Reshaping a minibinder for an Spx/MgsR family protein

The target, an Spx/MgsR family RNA polymerase-binding regulatory protein from Aquisalimonas: MVMLYGIRNCDTCRKALKWLESAGIEAGFHDFRRDGVPEARVQHWLQTLGAEQVISRRSPTWRKLGDADRARVDTAPVALVQEWPNLIRRPVLEDGGDVVVGFREAEYAERFGGGAA

The starting binder, 89 residues long: SEEERRERALEYHRDRLRRRLEELEREGRYSTEEVRRIMYEKLDEMEREIVREFGEKEGIELWLDLDIFFEDMMEEFEERRRRRRRRRQ

Here is the predicted structure of the unmutated complex.
Amino acid sequence: MVMLYGIRNCDTCRKALKWLESAGIEAGFHDFRRDGVPEARVQHWLQTLGAEQVISRRSPTWRKLGDADRARVDTAPVALVQEWPNLIRRPVLEDGGDVVVGFREAEYAERFGGGAA
Amino acid sequence: SEEERRERALEYHRDRLRRRLEELEREGRYSTEEVRRIMYEKLDEMEREIVREFGEKEGIELWLDLDIFFEDMMEEFEERRRRRRRRRQ
């Protein structure tokens, strides 16, 4: 059960989808803009990886937040990213219980046993 | 139509970001951190232009699409810089 979460018009998300397809790996895709930001999934990612790995602090969206909103990373991170989905680092891969953030071809190839190399 | 106008504006601004980054790379005077800072400043300028043209609500939506493009572009640039440093060692 492989699921990819992101935004379909994001280049990095498209590269990950293309890699999975060419590697013959069946994966679902959840688009935050079309399908919403699922609370239970985000909570799992935060618990598994921590906010530093899940929430981007370098994006222009983060930069525009005021101090009160930035503090919500510590107090209400799920609500924060539901309000601003662009803050979630993209894509998020779920493979069983495992969570991987971002797309690096070498990491995907190692996980899936050589992939589309 | 309004959708066509939005699409043209989006591509226009994406191209401005690309050209600005290319210009900074050609000049070669800036650290990776300095380039990101300058690019943020460019995006701030563009936000004001977008809001003036499209209004706050529609402008913010267009800006959020530019945010996605900006991060894709900057991640690729920063990865290129990291790879060059590793090769020189």

The site is rich in positive charge. The target's P60 lies among R58, R63 and K64, and the surface continues through its N86, R90 and R33 to the stretch from I7 to K15. The binder meets it with helix 2, which includes positions 33 to 47, and helix 3, which includes positions 60 to 82. Below, target residues are always identified as such, and all others are the binder's. Every structure and binding outcome here is computed, and nothing is measured.

The starting design is the first running best. Its E47 forms a salt bridge with target K64, W63 and D67 touch target P60 and T61, and D72 hydrogen-bonds to target D11 and T12. Will the target be bound less tightly after E47F+W63Y+D67L+D72R? Yes, far less tightly, by prediction. No reliable complex emerges, so the cause cannot be traced to one replacement.

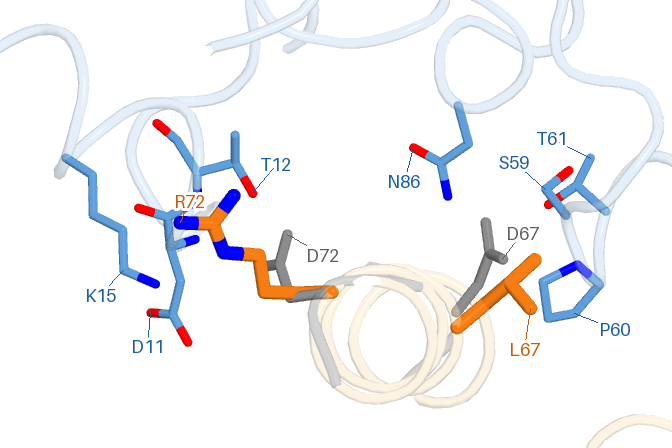
D72R and D67L, overlaid on the earlier pose near target D11, T12, P60 and T61, with old side chains gray, new ones orange and target residues blue. Throughout, dashed lines are the polar contacts of just the one model drawn; the text counts only contacts that most of the models share.

Besides E47 at target K64, D65 pairs with target R33, and E71 rests against target S59 and P60. Gain, loss or no change from E47D+D65Q+E71F? A large predicted loss. The binder's placement becomes uncertain, perhaps because it gives up two acids facing a basic surface.

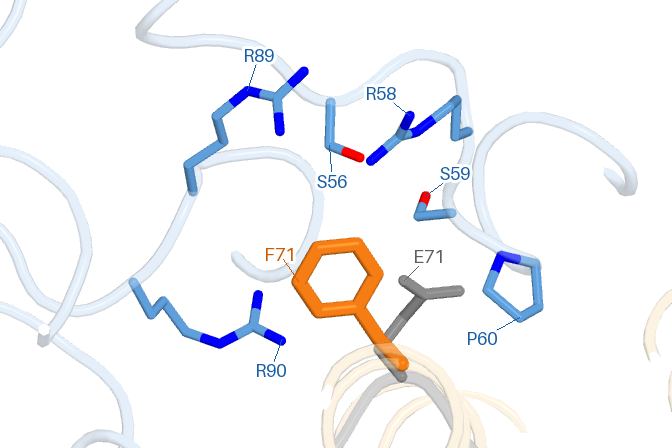
E71F beside target S59, P60 and R90.

How would D65Y+E71N, at the same contacts with target R33, S59 and P60, change the binder's engagement? It weakens predicted engagement. Y65 only grazes target N9 and R33, and N71 keeps just target S59. The missing salt bridge is a plausible cost.

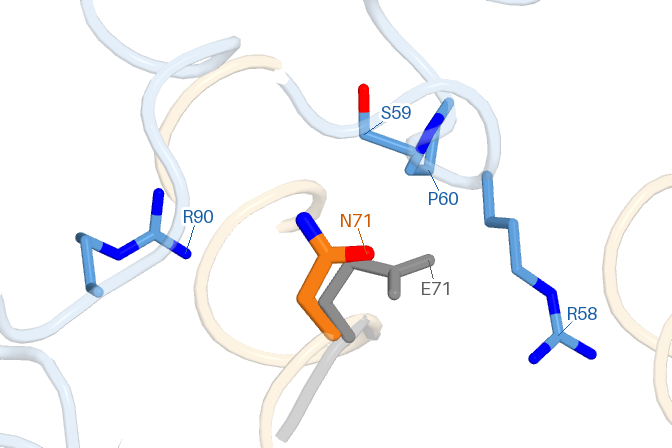
E71N near target S59, P60 and R90.

I60 has no lasting contact, while F70 lies against target P60. Will the target be bound less tightly after I60L+F70W? No, the prediction is tighter binding, and this mutant becomes the running best. W70 stays on target P60 and L60 brushes target K64 and W84. Elsewhere, I68 reaches target N86 and E71 pairs with target R90. The larger ring may cover the proline better, though either replacement could be responsible.

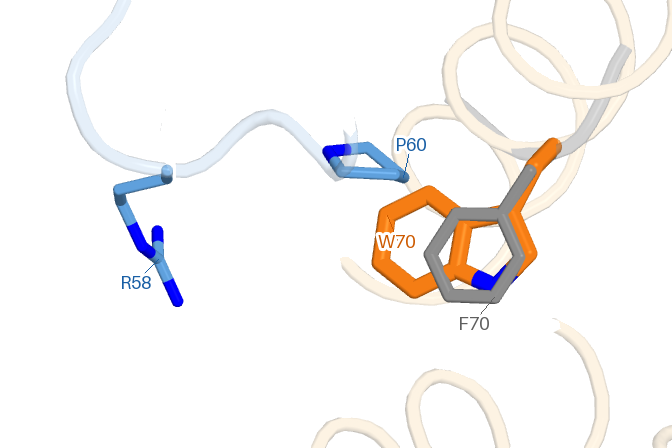
F70W with target R58 and P60.

Y40 hydrogen-bonds to the backbone of target R58, D67 to target T61 and N86, and D72 to target T12 and the backbone of the similarly charged target D11. Gain, loss or no change from Y40H+D67A+D72S? A predicted gain, and all three are carried forward. H40 keeps the tyrosine's contacts, A67 sits against target P60, and S72 bonds to the backbone and side chain of target T12. L60 also settles on target K64, and E75 bonds to target T12. Removing the aspartates may relieve repulsion at 72 and the cost of burying a charge at 67.

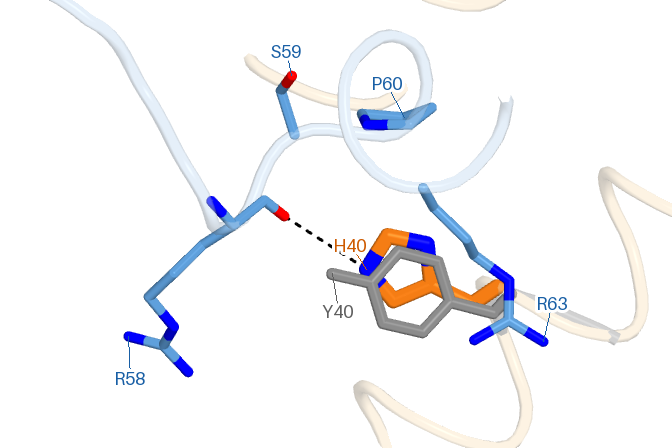
Y40H among target R58, P60 and R63.

E33 pairs with target R58, I68 nestles against target I7, C10 and N86, and W70 covers target P60. How would E33Y+I68N+W70V change engagement? It sharply weakens modelled engagement. No dependable pose is found, possibly because two hydrophobic contacts and a charge pair are disturbed at once.

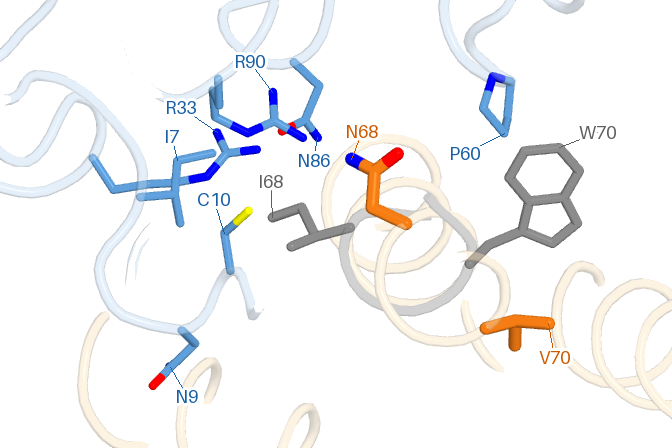
I68N and W70V near target I7, C10, P60 and N86.

E33 and R36 both hold target R58, and S72 bonds to target T12. Will the target be bound less tightly after E33Q+R36K+S72T? Yes, much weaker binding is predicted. Q33 lets go, K36 and T72 make only glancing contact, and a new salt bridge from E61 to target R33 does not compensate. These polar contacts seem to need a geometry that even similar side chains can miss.

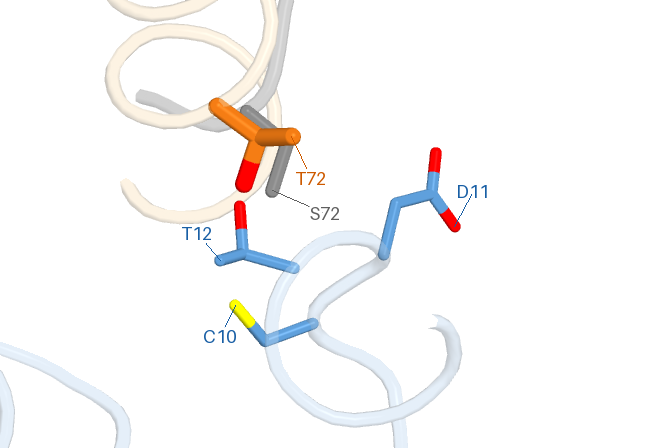
S72T beside target C10, D11 and T12.

R36 and H40 each hydrogen-bond to the backbone of target R58. Gain, loss or no change from R36W+H40W? A computed loss. Both tryptophans lean on target R58, but neither bonds to its backbone, which suggests that bulk alone is a poor substitute.

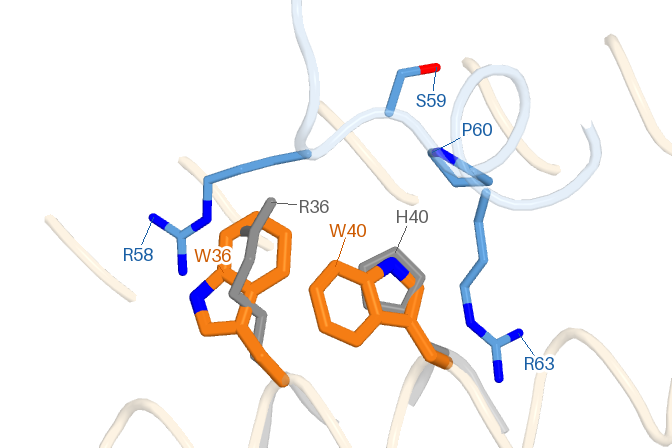
H40W and R36W around target R58, P60 and R63.

I68 touches target I7, C10 and N86, E71 pairs with target R90, and S72 holds target T12. How would I68L+E71D+S72L change engagement? It greatly weakens predicted engagement. D71 keeps the salt bridge, but L68 trades target C10 for target R90, and L72 loses the serine's hydrogen bonds. The leucines are therefore the likelier cause.

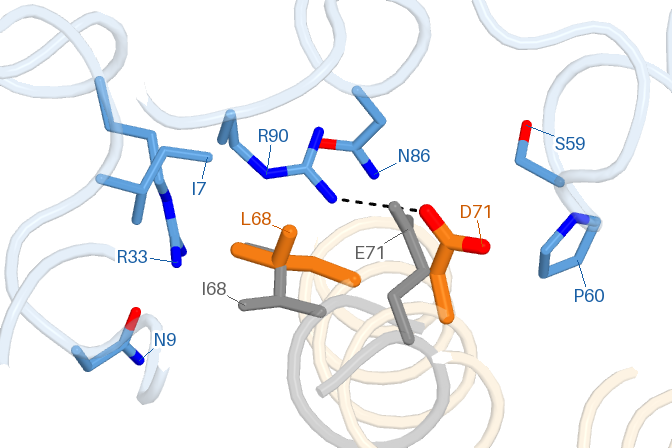
I68L and E71D with target I7, S59, N86 and R90.

E47 and E71 pair with target K64 and R90 respectively, while E78 skims target R58. Will the target be bound less tightly after E47L+E71R+E78R? Yes, far less tightly in the model, which cannot place the binder with confidence. Removing three acids and adding two arginines probably sets up repulsion from this positive site.

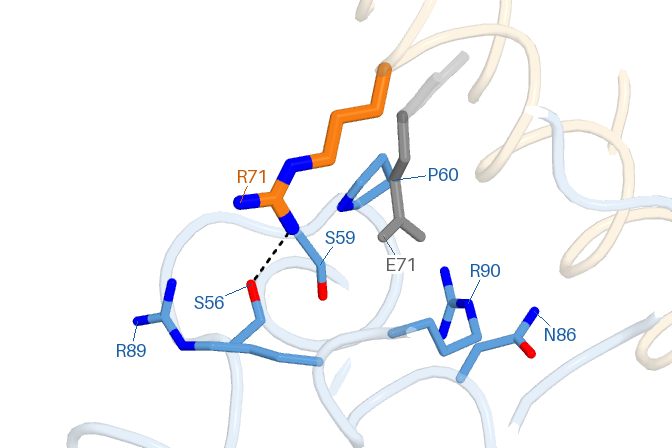
E71R near target P60, R89 and R90.

R36 bonds to target R58, L64 lies against target W84, and R82 is near target R104. Gain, loss or no change from R36K+L64A+R82K? A large computed loss. K36 loses the hydrogen bond yet stays near the like charge, and K82 has no stable partner. A64 keeps a backbone bond to target N86 but no longer reaches target W84. Positions 36 and 64 may both contribute.

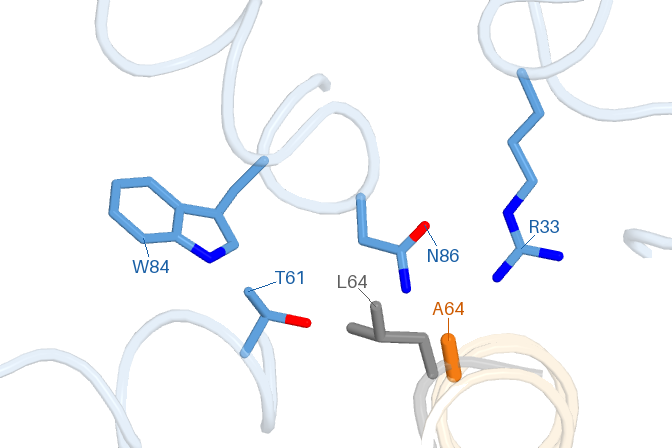
L64A beside target W84 and N86.

D65 and E76 form salt bridges with target R33 and K15 respectively. How would D65A+E76Q change engagement? It weakens predicted engagement severely. A65 has no lasting contact and Q76 hardly reaches target K15. With no other contacts changing, at least one of these charge pairs appears important.

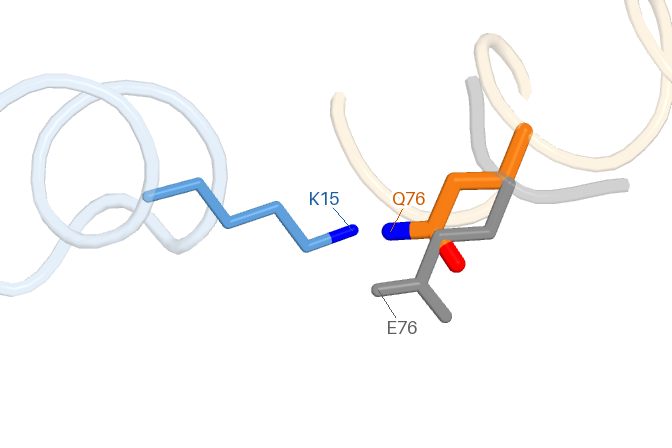
E76Q with target K15.

H40 touches target R58, P60 and R63, and E47 pairs with target K64. Will the target be bound less tightly after H40E+E47Y? No, about equally tightly by prediction, so the running best stands. E40 gives up the backbone bond but pairs with target R63, Y47 rests on target K64, and E79 pairs with target R104. The new contacts seem to offset those lost.

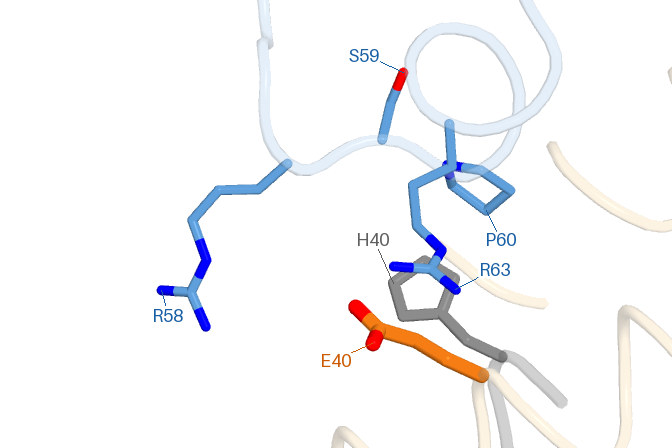
H40E near target R58, P60 and R63.

L64 meets target W84 and N86, I68 meets target I7, C10 and N86, and E71 pairs with target R90. Gain, loss or no change from L64H+I68L+E71T? A large predicted loss. There is no trustworthy complex to inspect, but altered hydrophobic fit and a missing acid are both plausible causes.

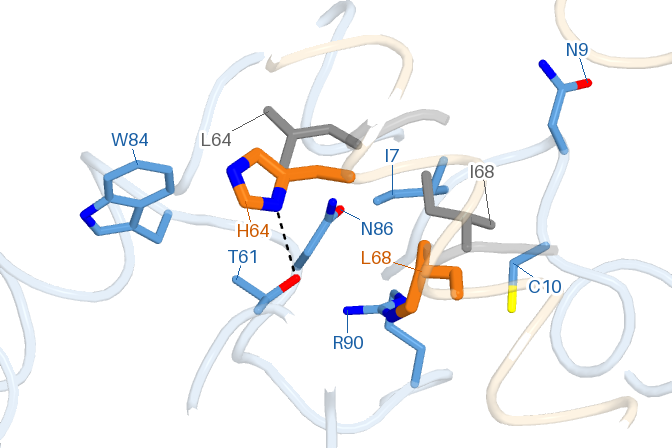
I68L and L64H among target I7, C10, W84 and N86.

R37 and R81 have no stable partners, W63 spans target P60, T61 and K64, and E71 touches target P60 and R90. How would R37E+W63F+E71D+R81M change engagement? It strengthens predicted engagement, giving a new running best. E37 gains a salt bridge with target R63, F63 retains target P60 and K64, and D71 still pairs with target R90. M81 remains unengaged. The charge reversal at 37 is an attractive explanation, though it is not tested alone.

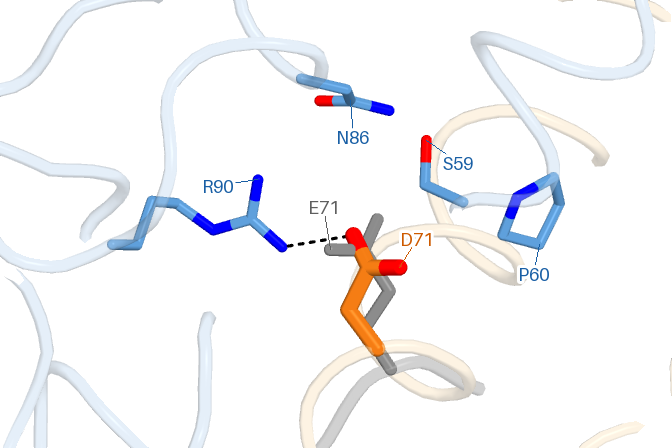
E71D beside target S59, P60 and R90.

E33 and H40 hold target R58, E41 grazes target R63, and L64 contacts target W84 and N86. Will the target be bound less tightly after E33M+H40F+E41A+L64Q? Yes, much looser binding is expected. M33 and A41 make no lasting contact, F40 lacks the backbone bond, and Q64 only brushes target N86. L60 and F63 also lose their packing, suggesting that the disturbance spreads along helix 3.

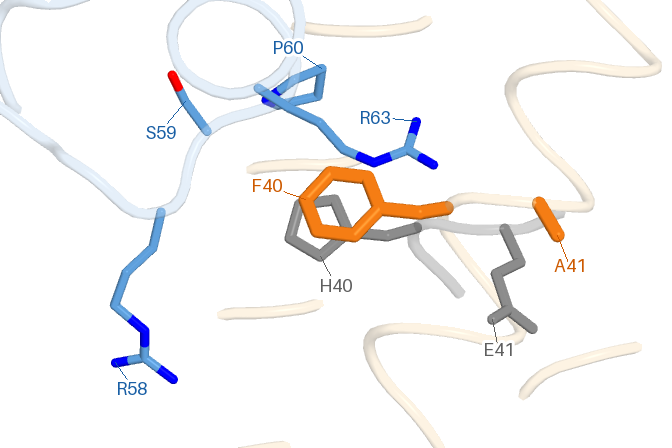
H40F and E41A near target R58, P60 and R63.

E37 pairs with target R63, while F63 and A67 both lie against target P60. Gain, loss or no change from E37Q+F63Y+A67R? A large modelled loss, with no convincing bound arrangement. A long, positive arginine may not fit where alanine meets the proline, and the acid at 37 is gone too.

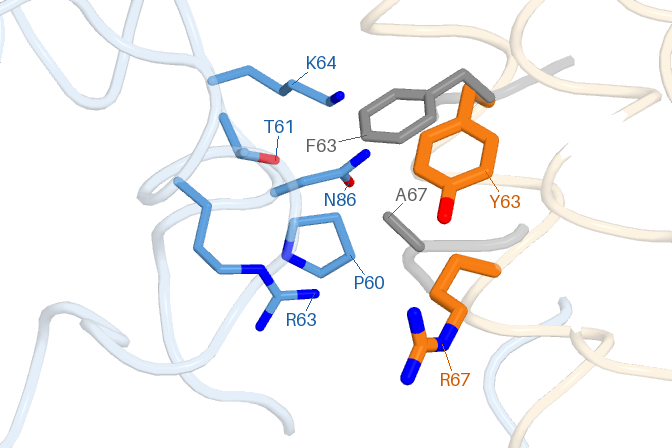
A67R and F63Y around target P60, T61, K64 and N86.

H40 bonds to the backbone of target R58, and F63 covers target P60 and K64. How would H40W+F63Y change engagement? It weakens computed engagement. Both new rings keep their packing partners, but the backbone bond disappears, E37 parts from target R63, and L60 leaves target K64. These losses apparently outweigh a new salt bridge from E78 to target R58.

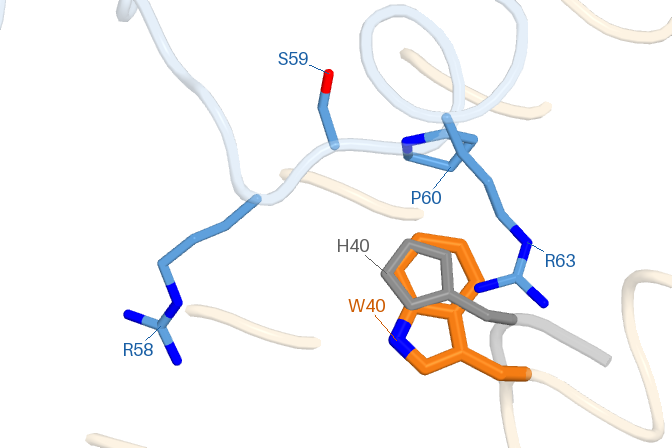
H40W with target R58, S59, P60 and R63.

R36 bonds to target R58, while E37 and E76 pair with target R63 and K15. Will the target be bound less tightly after R36Q+E37N+E76L? Yes, less tightly, according to the prediction. Q36 merely rests on target R58, N37 disengages, and L76 lies against target T12 and K15. E33 also loses target R58. New hydrogen bonds elsewhere seem unable to make up for the salt bridges.

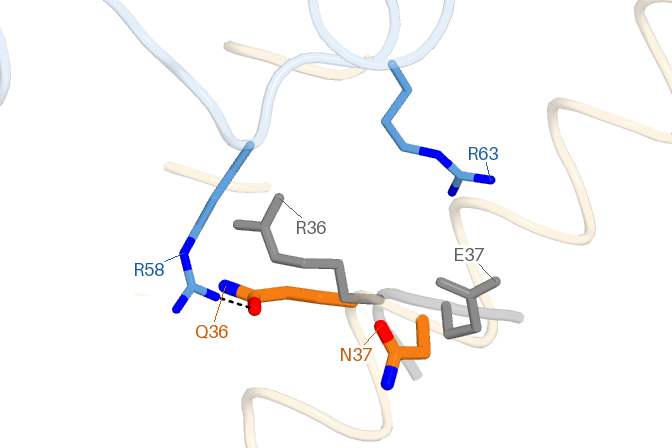
R36Q and E37N beside target R58 and R63.

The best design overall carries R37E+Y40H+I60L+W63F+D67A+F70W+E71D+D72S+R81M. It is predicted to bind far better than the start, with a confidently modelled interface.

Its sequence: SEEERRERALEYHRDRLRRRLEELEREGRYSTEEVREIMHEKLDEMEREIVREFGEKEGLELFLDLAIFWDSMMEEFEERMRRRRRRRQ

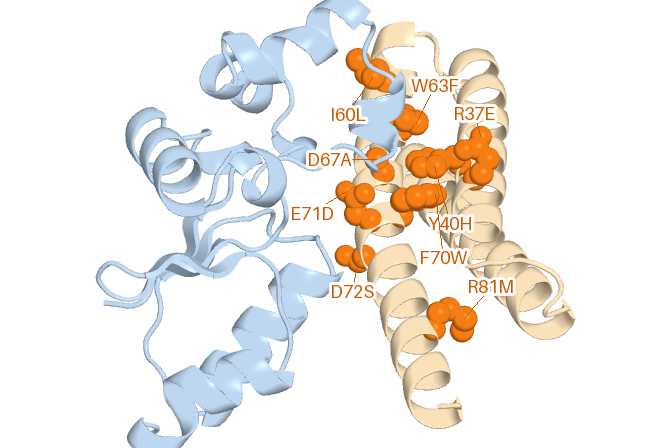
The whole final complex, with the target pale blue, the binder pale orange and side chains that differ from the start as orange spheres.

For this target, the predictions favor a hydrophobic center bordered by acids. L43, F63, a small A67 and a broad W70 surround target P60, while L60 meets target K64, L64 meets target W84, and I68 fits against target I7 and C10. Around them, E33 pairs with target R58, E37 and D44 with target R63, E47 with target K64, D65 with target R33, D71 with target R90, and E76 with target K15. Either acid can make the bridge at 71. Hydrogen bonds complete the fit, from R36 and H40 to the backbone of target R58 and from a small, neutral S72 to target T12.

Because the replacements come in groups, the warnings are inferences too. The predictions disfavor removing bridging acids without compensation, adding arginines that face the site, shrinking L64 or making it polar, reshaping I68, enlarging S72, and trading the hydrogen bonds at 36 and 40 for bulk alone.